The target is a CRM domain-containing protein from Gammaproteobacteria.

Target sequence: MPLTNQQIRHLRSLAHHLKPIVMIGEKGVTENLSTELNRALEDHELIKVSIAGADKEERGTITKALCQTSGAQLVQRIGRISVLYRPSQKPQIVIPTRN

Starting nanobody, numbered sequentially along the chain: EVQLVESGGGVVQPGGSLRLSCAASGFTYDIYYDHWVRQAPGKGPEWVSSIFSENGDTLYADSVKGRFTISRDNSKNTLYLQMNSLRPEDTALYYCARTPLEYDPSIENYRPRLYSSQGTLVTVSS

The predicted pose of the binder on its target:
Amino acid sequence: MPLTNQQIRHLRSLAHHLKPIVMIGEKGVTENLSTELNRALEDHELIKVSIAGADKEERGTITKALCQTSGAQLVQRIGRISVLYRPSQKPQIVIPTRN
Amino acid sequence: EVQLVESGGGVVQPGGSLRLSCAASGFTYDIYYDHWVRQAPGKGPEWVSSIFSENGDTLYADSVKGRFTISRDNSKNTLYLQMNSLRPEDTALYYCARTPLEYDPSIENYRPRLYSSQGTLVTVSS
Repeated sequence: MPLTNQQIRHLRSLAHHLKPIVMIGEKGVTENLSTELNRALEDHELIKVSIAGADKEERGTITKALCQTSGAQLVQRIGRISVLYRPSQKPQIVIPTRN
Repeated sequence: EVQLVESGGGVVQPGGSLRLSCAASGFTYDIYYDHWVRQAPGKGPEWVSSIFSENGDTLYADSVKGRFTISRDNSKNTLYLQMNSLRPEDTALYYCARTPLEYDPSIENYRPRLYSSQGTLVTVSS
């Protein structure tokens, strides 16, 4: 289910204080990156991904691919940063109820 | 040791009011969300309300908007839920939760961590 505006606002508040922990270079989404991304999402649920060496349109394409392969949802894009959210098996972030 | 201890539950008639309190202790991080969550008999957890430590912004579930008010007293490190115009469907175990951003030196970054209280029962019946 897509995130509501209320859920996005909630997640953005928390994300503001985080540093990127996944870095994507010119090769885009690789097998090693997918493994790293899944581990980061399970450990942290809410992460920043930095995408270097790509223009705005290409960063959007890469971000969509990251969401599709990991099951994460996009919270926000700012410049080279994409903020992704996926709850872990033991959720640490309480998310507002949809609606 | 971190602790969240809630109080104020009880039995009330429809249309009545209750105020829940949640005292926090042992927390050292100043960026966090505080939440109220409830669980009705036989159902999963339902998020009720949140308040952000940094700016005091509040969020409410649609089912409680206009009836419930979340607030904090920072001098007492205590979270409150004022519940007005109570209905039978508000009957649930209510607990508070806190999600601080905690520094993790192994990743040189902050990460959210969830802490929850045990809960206090609110019963709304005539």

All structures and binding outcomes below were predicted, and none was tested by experiment.

The first variant carried T58H and E108D. Binder Thr58 had only grazed target Arg9, and Glu108, in the third binding loop (CDR3), had grazed target Lys19. The predicted effect on binding was an improvement. His58 made no lasting contact, but Asp108 formed a salt bridge and a backbone hydrogen bond with Lys19. That pairing may have helped, although neither mutation was tested alone. This variant became the parent.

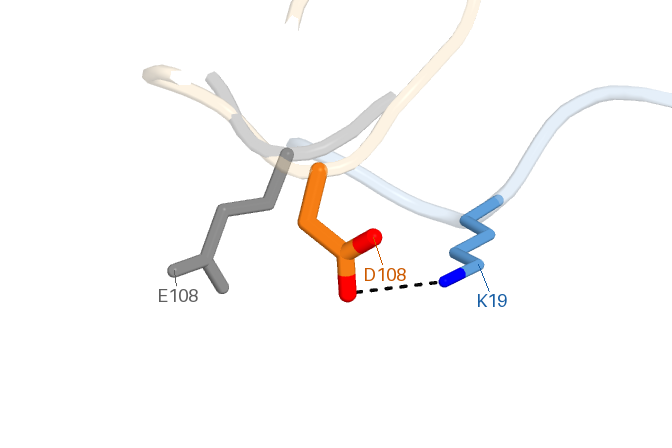
E108D beside target Lys19, with the old side chain gray, the new one orange and the target blue. Only one of the repeated predictions is pictured each time, with dashes for its possible hydrogen bonds; the description keeps to bonds found in a majority of the models.

D108E and Y110K replaced the salt-bridging aspartate and a tyrosine that lay loosely against target His17, Leu18 and His44. The model suggested that the pair greatly loosened binding. The variant could not be placed reliably on the target, so no contacts explained the loss.

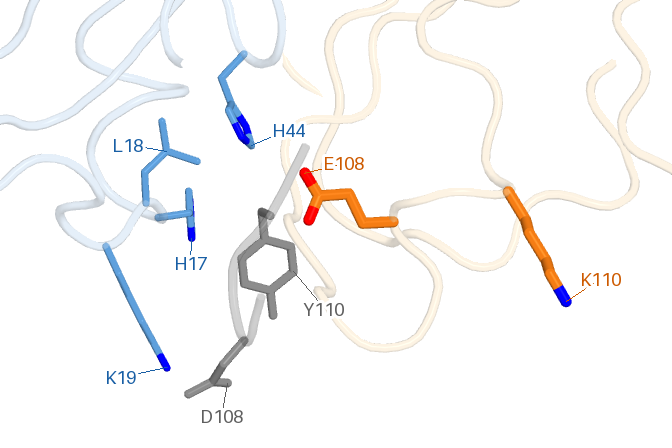
D108E and Y110K overlaid on the parent's pose, near target His17, Leu18, Lys19 and His44.

D108E was next combined with T99N, near the start of CDR3, where the threonine had hydrogen-bonded to the backbone of target Gln92. After these mutations, the binder was predicted to bind more tightly. Asn99 bonded to the backbones of both target Gln92 and Val94, while Glu108 lost the salt bridge to Lys19. The longer reach of the amide plausibly outweighed that loss. The new parent carried T58H and T99N.

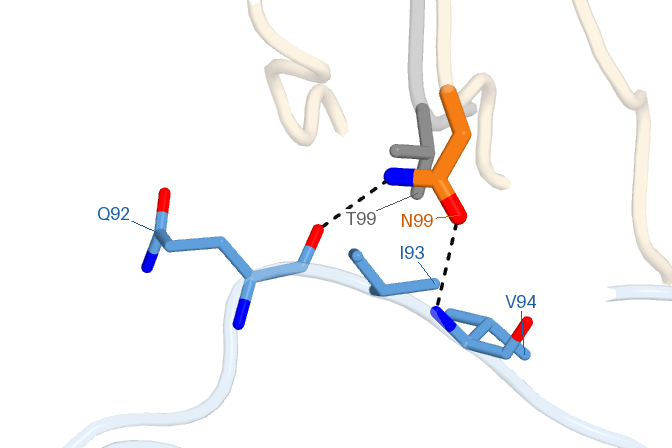
T99N beside target Gln92, Ile93 and Val94.

F52Y and N99T altered a CDR2 ring resting on target Ser13 and the asparagine bonded to the target backbone. In the prediction, they severely impaired binding. Tyr52 added a hydrogen bond to the Ser13 backbone, but Thr99 kept neither of the asparagine's bonds, which seemed the likelier source of harm.

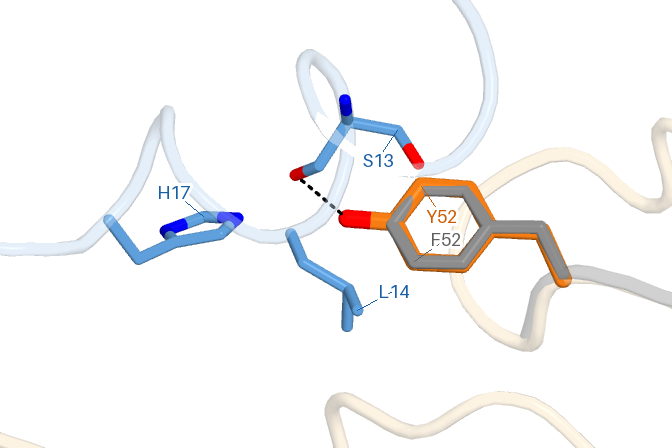
F52Y beside target Ser13, Leu14 and His17.

P112I replaced a CDR3 proline that lay against target Ile93. Swapped into the parent, it boosted predicted binding. Ile112 touched both Ile93 and target Leu14, and the neighboring binder residues Tyr110 and Arg111 settled against target His17 and His44, respectively. The larger aliphatic side chain probably bridged the hydrophobic surfaces of the target's helix and loop better. This variant became the parent.

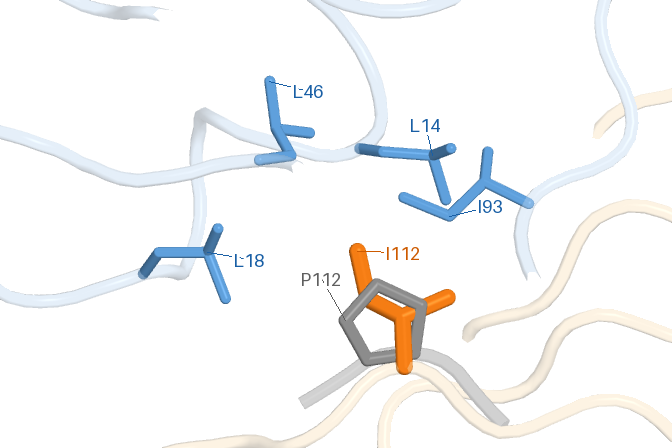
P112I among target Leu14, Leu18, Leu46 and Ile93.

Y110D put a short, acidic side chain in place of the ring against target His17. The modeled interface bound far worse. No dependable pose emerged, so the cause was uncertain, but losing the ring or introducing a charge could each have been costly.

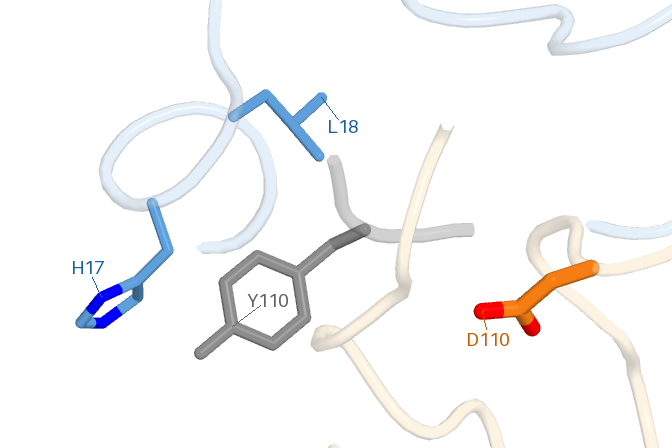
Y110D overlaid on the parent's pose, near target His17 and Leu18.

N99T, now alone, replaced the amide bonded to target Gln92 and Val94. Judged against the parent, the computed effect was a large reduction in binding. Thr99 scarcely reached either residue, supporting the inference that the asparagine's hydrogen bonds anchored this target loop.

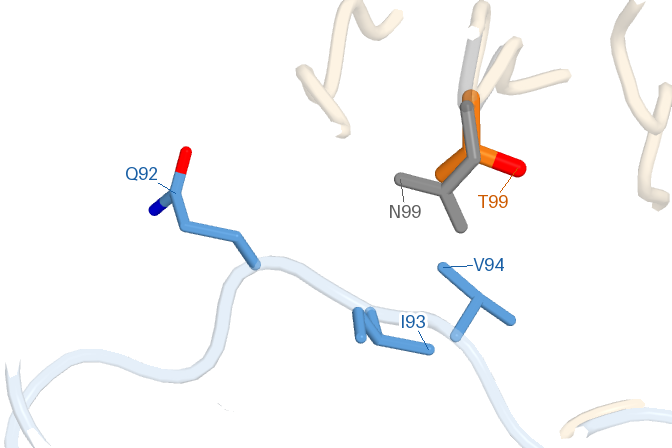
N99T beside target Gln92, Ile93 and Val94.

E108D came next with I112W. In this parent, Glu108 made a backbone hydrogen bond with target Lys19, and Ile112 contacted target Leu14 and Ile93. The modeled complex suggested much looser binding. Trp112 kept both contacts, reached target Leu18 and bonded to the Leu14 backbone, but Asp108 disengaged, and binder Tyr33 and Phe52 no longer packed against target Ser13. The bulky indole may have shifted the binder, although the two mutations were not separated.

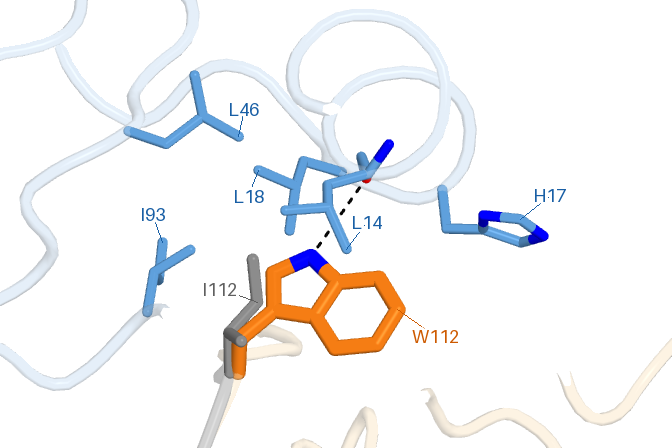
I112W among target Leu14, His17, Leu18, Leu46 and Ile93.

Y33T and N109V changed a CDR1 tyrosine lying across target His10, Ser13 and Leu14, and an asparagine bonded to the backbone of target Lys19. Afterward, the binder was expected to bind far more loosely. Thr33 hardly reached the helix, and Val109 touched target Ile21 instead of Lys19. Both the lost aromatic surface and the lost hydrogen bond could have contributed.

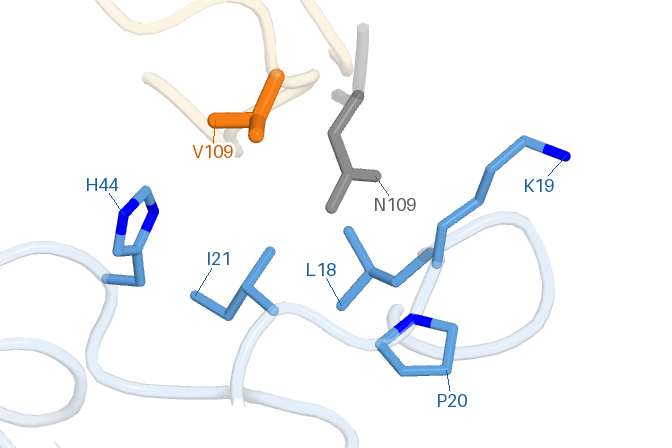
N109V near target Leu18, Lys19, Pro20, Ile21 and His44.

Y33G and D57G removed that same tyrosine side chain and a CDR2 salt bridge to target Arg9. They were predicted to impair binding greatly. Neither glycine held a contact, and binder Glu54 lost its hydrogen bond to target His17. The binder had apparently given up much of its hold on the helix, and the glycines may also have made its loops more flexible.

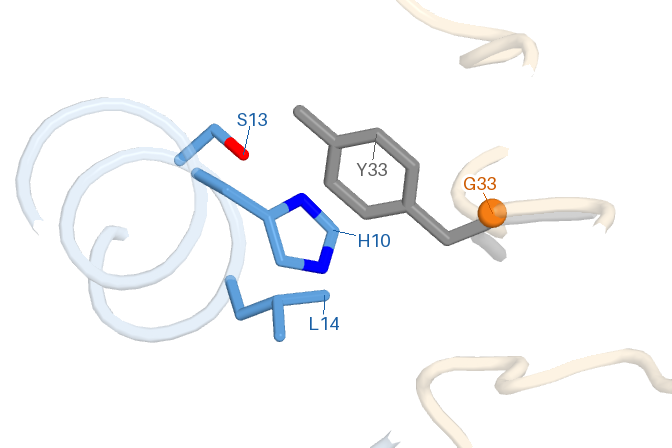
Y33G beside target His10, Ser13 and Leu14.

N99L exchanged the amide bonded to target Gln92 and Val94 for a nonpolar group of similar size. Placed in the parent, it sharply weakened computed binding. Leu99 nestled against target Leu14 and Ile93, but its side chain could form no hydrogen bonds. Hydrophobic contact seemed a poor substitute for satisfying the target's polar backbone.

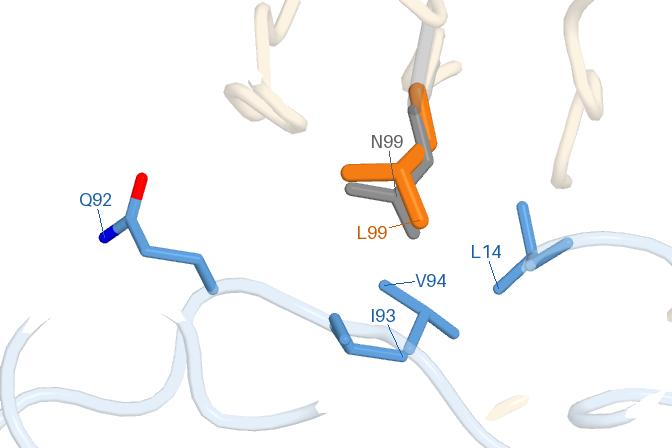
N99L among target Leu14, Gln92, Ile93 and Val94.

H35I and N109F replaced a histidine against target Val94 and the asparagine bonded to target Lys19. For this variant, the predicted interface bound worse. Ile35 retained the Val94 contact, whereas Phe109 moved to target Ile21, and binder Tyr110 left target His17. The resemblance to the Val109 variant pointed to position 109, without proving it responsible.

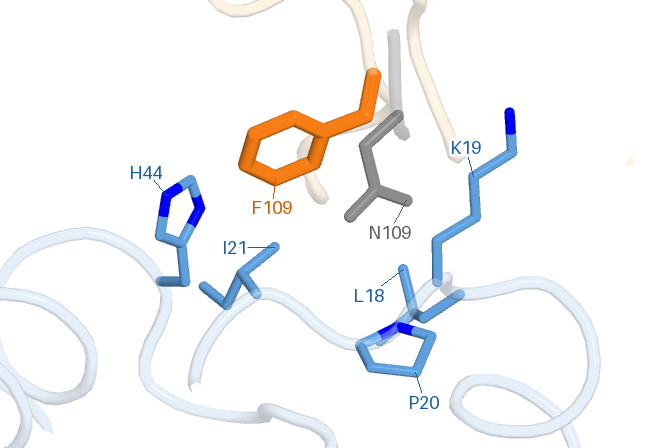
N109F near target Leu18, Lys19, Pro20, Ile21 and His44.

Y33R and S50F changed the tyrosine on the target helix and a serine that only brushed target His10. Their predicted effect was a large reduction in binding. Arg33 kept the tyrosine's partners and bonded to target Ser13, while Phe50 met His10 and target Pro96. However, binder Trp47, Phe52 and Glu54 lost their respective contacts with target Ile95, Ser13 and His17. The added bulk may have displaced these neighbors.

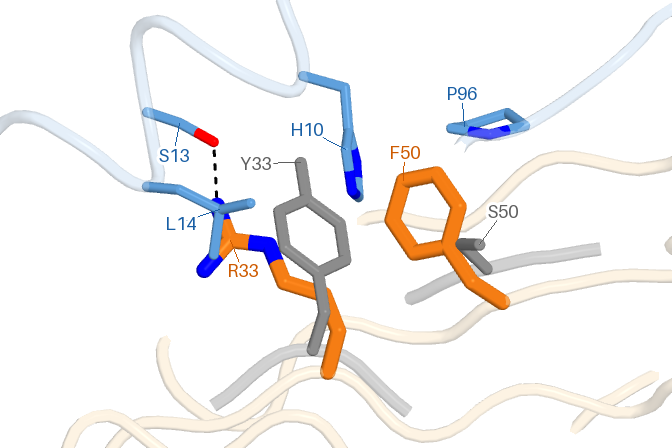
Y33R and S50F beside target His10, Ser13, Leu14 and Pro96.

N99I and L114W altered two residues that met target Gln92, the first by a hydrogen bond and the second by packing. Modeling suggested that they greatly loosened binding. There was no trustworthy complex to inspect, though the result fitted the earlier replacements of binder Asn99. The tryptophan's share remained unknown.

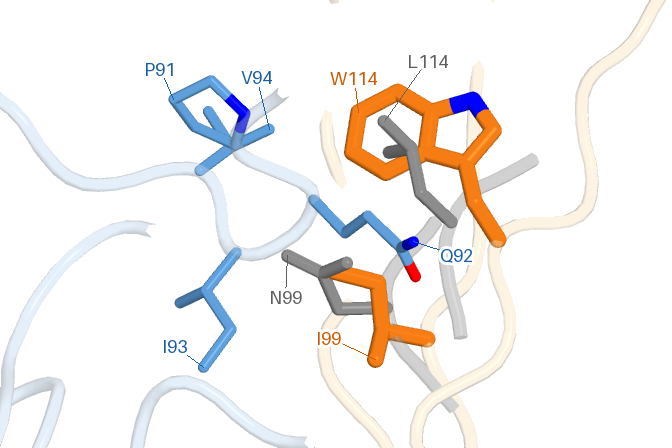
N99I and L114W overlaid on the parent's pose, near target Pro91, Gln92, Ile93 and Val94.

Y33T returned with E54N, replacing the ring on the target helix and the glutamate bonded to target His17. With both in place, the binder was predicted to bind much more weakly. Thr33 only skimmed target His10 and Leu14, and Asn54 hardly met His17. Both side chains were probably too short for their former roles.

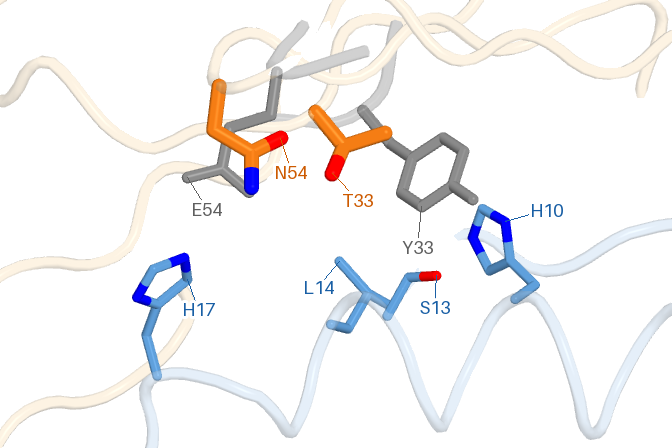
Y33T and E54N beside target His10, Ser13, Leu14 and His17.

F52L and I112V trimmed the ring on target Ser13 and the side chain spanning target Leu14 and Ile93. By the prediction, they impaired binding. Leu52 made little contact with Ser13, and Val112 kept Ile93 but lost Leu14. Thinner packing at either site could have accounted for the decline.

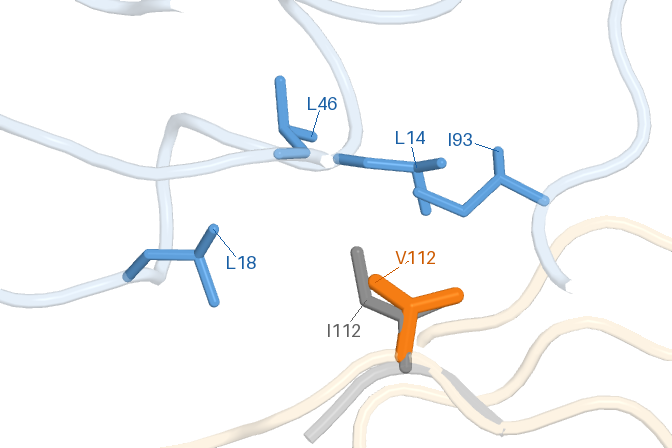
I112V among target Leu14, Leu18, Leu46 and Ile93.

N99T was then paired with E108K, changing the residues bonded to the target's Gln92 and Val94 and to its Lys19. Introduced into the parent, the pair greatly reduced modeled binding. Neither new residue preserved those bonds. A lysine beside Lys19 might have added repulsion, but N99T alone had already produced a large predicted loss.

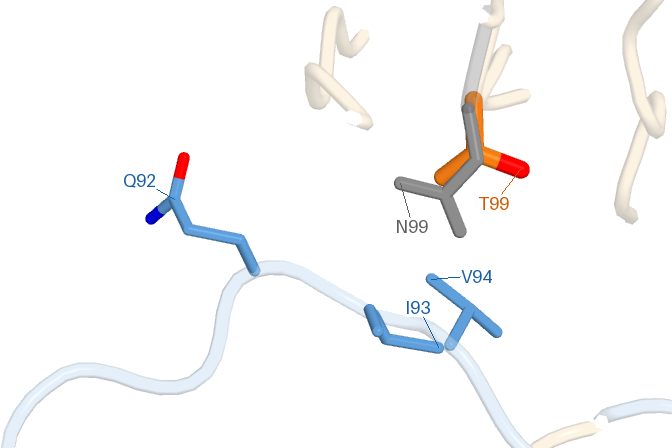
N99T near target Gln92, Ile93 and Val94.

L59I changed the branching of a side chain just beyond CDR2 that rested on target Gln6. The modeled interface bound about as well as the parent's. Ile59 kept Gln6 and added target Pro96, while binder Trp47 lost target Ile95, perhaps an even exchange. The parent was retained.

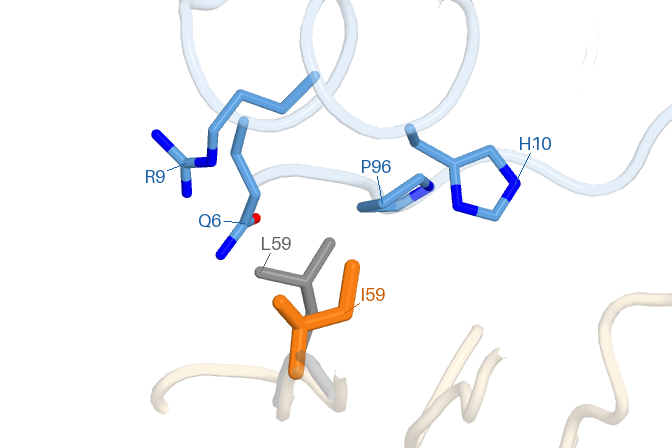
L59I beside target Gln6, Arg9, His10 and Pro96.

The best design overall carried T58H, T99N and P112I. Its complex was modeled with confidence, and it was predicted to bind far better than the starting nanobody.

Final sequence: EVQLVESGGGVVQPGGSLRLSCAASGFTYDIYYDHWVRQAPGKGPEWVSSIFSENGDHLYADSVKGRFTISRDNSKNTLYLQMNSLRPEDTALYYCARNPLEYDPSIENYRIRLYSSQGTLVTVSS

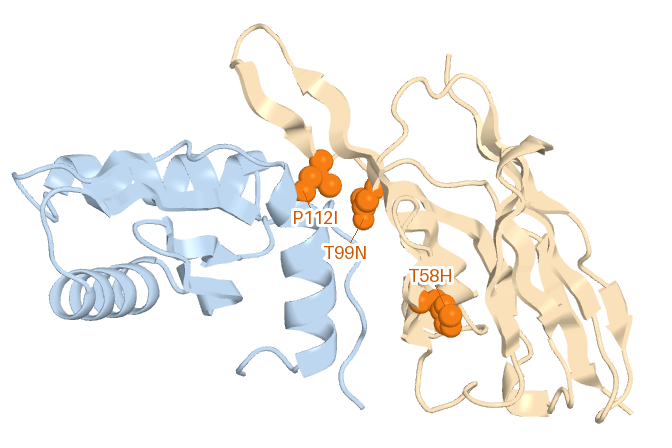
The final complex, with the target pale blue, the binder pale orange and the side chains that differ from the start shown as orange spheres.

The predictions favored a binder that held both the target helix from Gln6 to His17 and the target loop from Gln92 to Pro96. The clearest preferences were asparagine at binder position 99, to hydrogen-bond with the backbones of target Gln92 and Val94; isoleucine at 112, to span target Leu14 and Ile93; and tyrosine at 110, against target His17. Paired mutations gave less direct support for aromatic rings at binder positions 33 and 52, acidic side chains at 54 and 57 facing target His17 and Arg9, and asparagine at 109 for the backbone of target Lys19. Binder position 59 accepted either leucine or isoleucine.

The predictions disfavored threonine or nonpolar residues at binder position 99 and charged residues at 110. Variants that shortened the side chain at 33, or made the one at 112 smaller or much larger, also fared poorly. New contacts generally did not compensate for giving up hydrogen bonds to the target backbone or packing along its helix.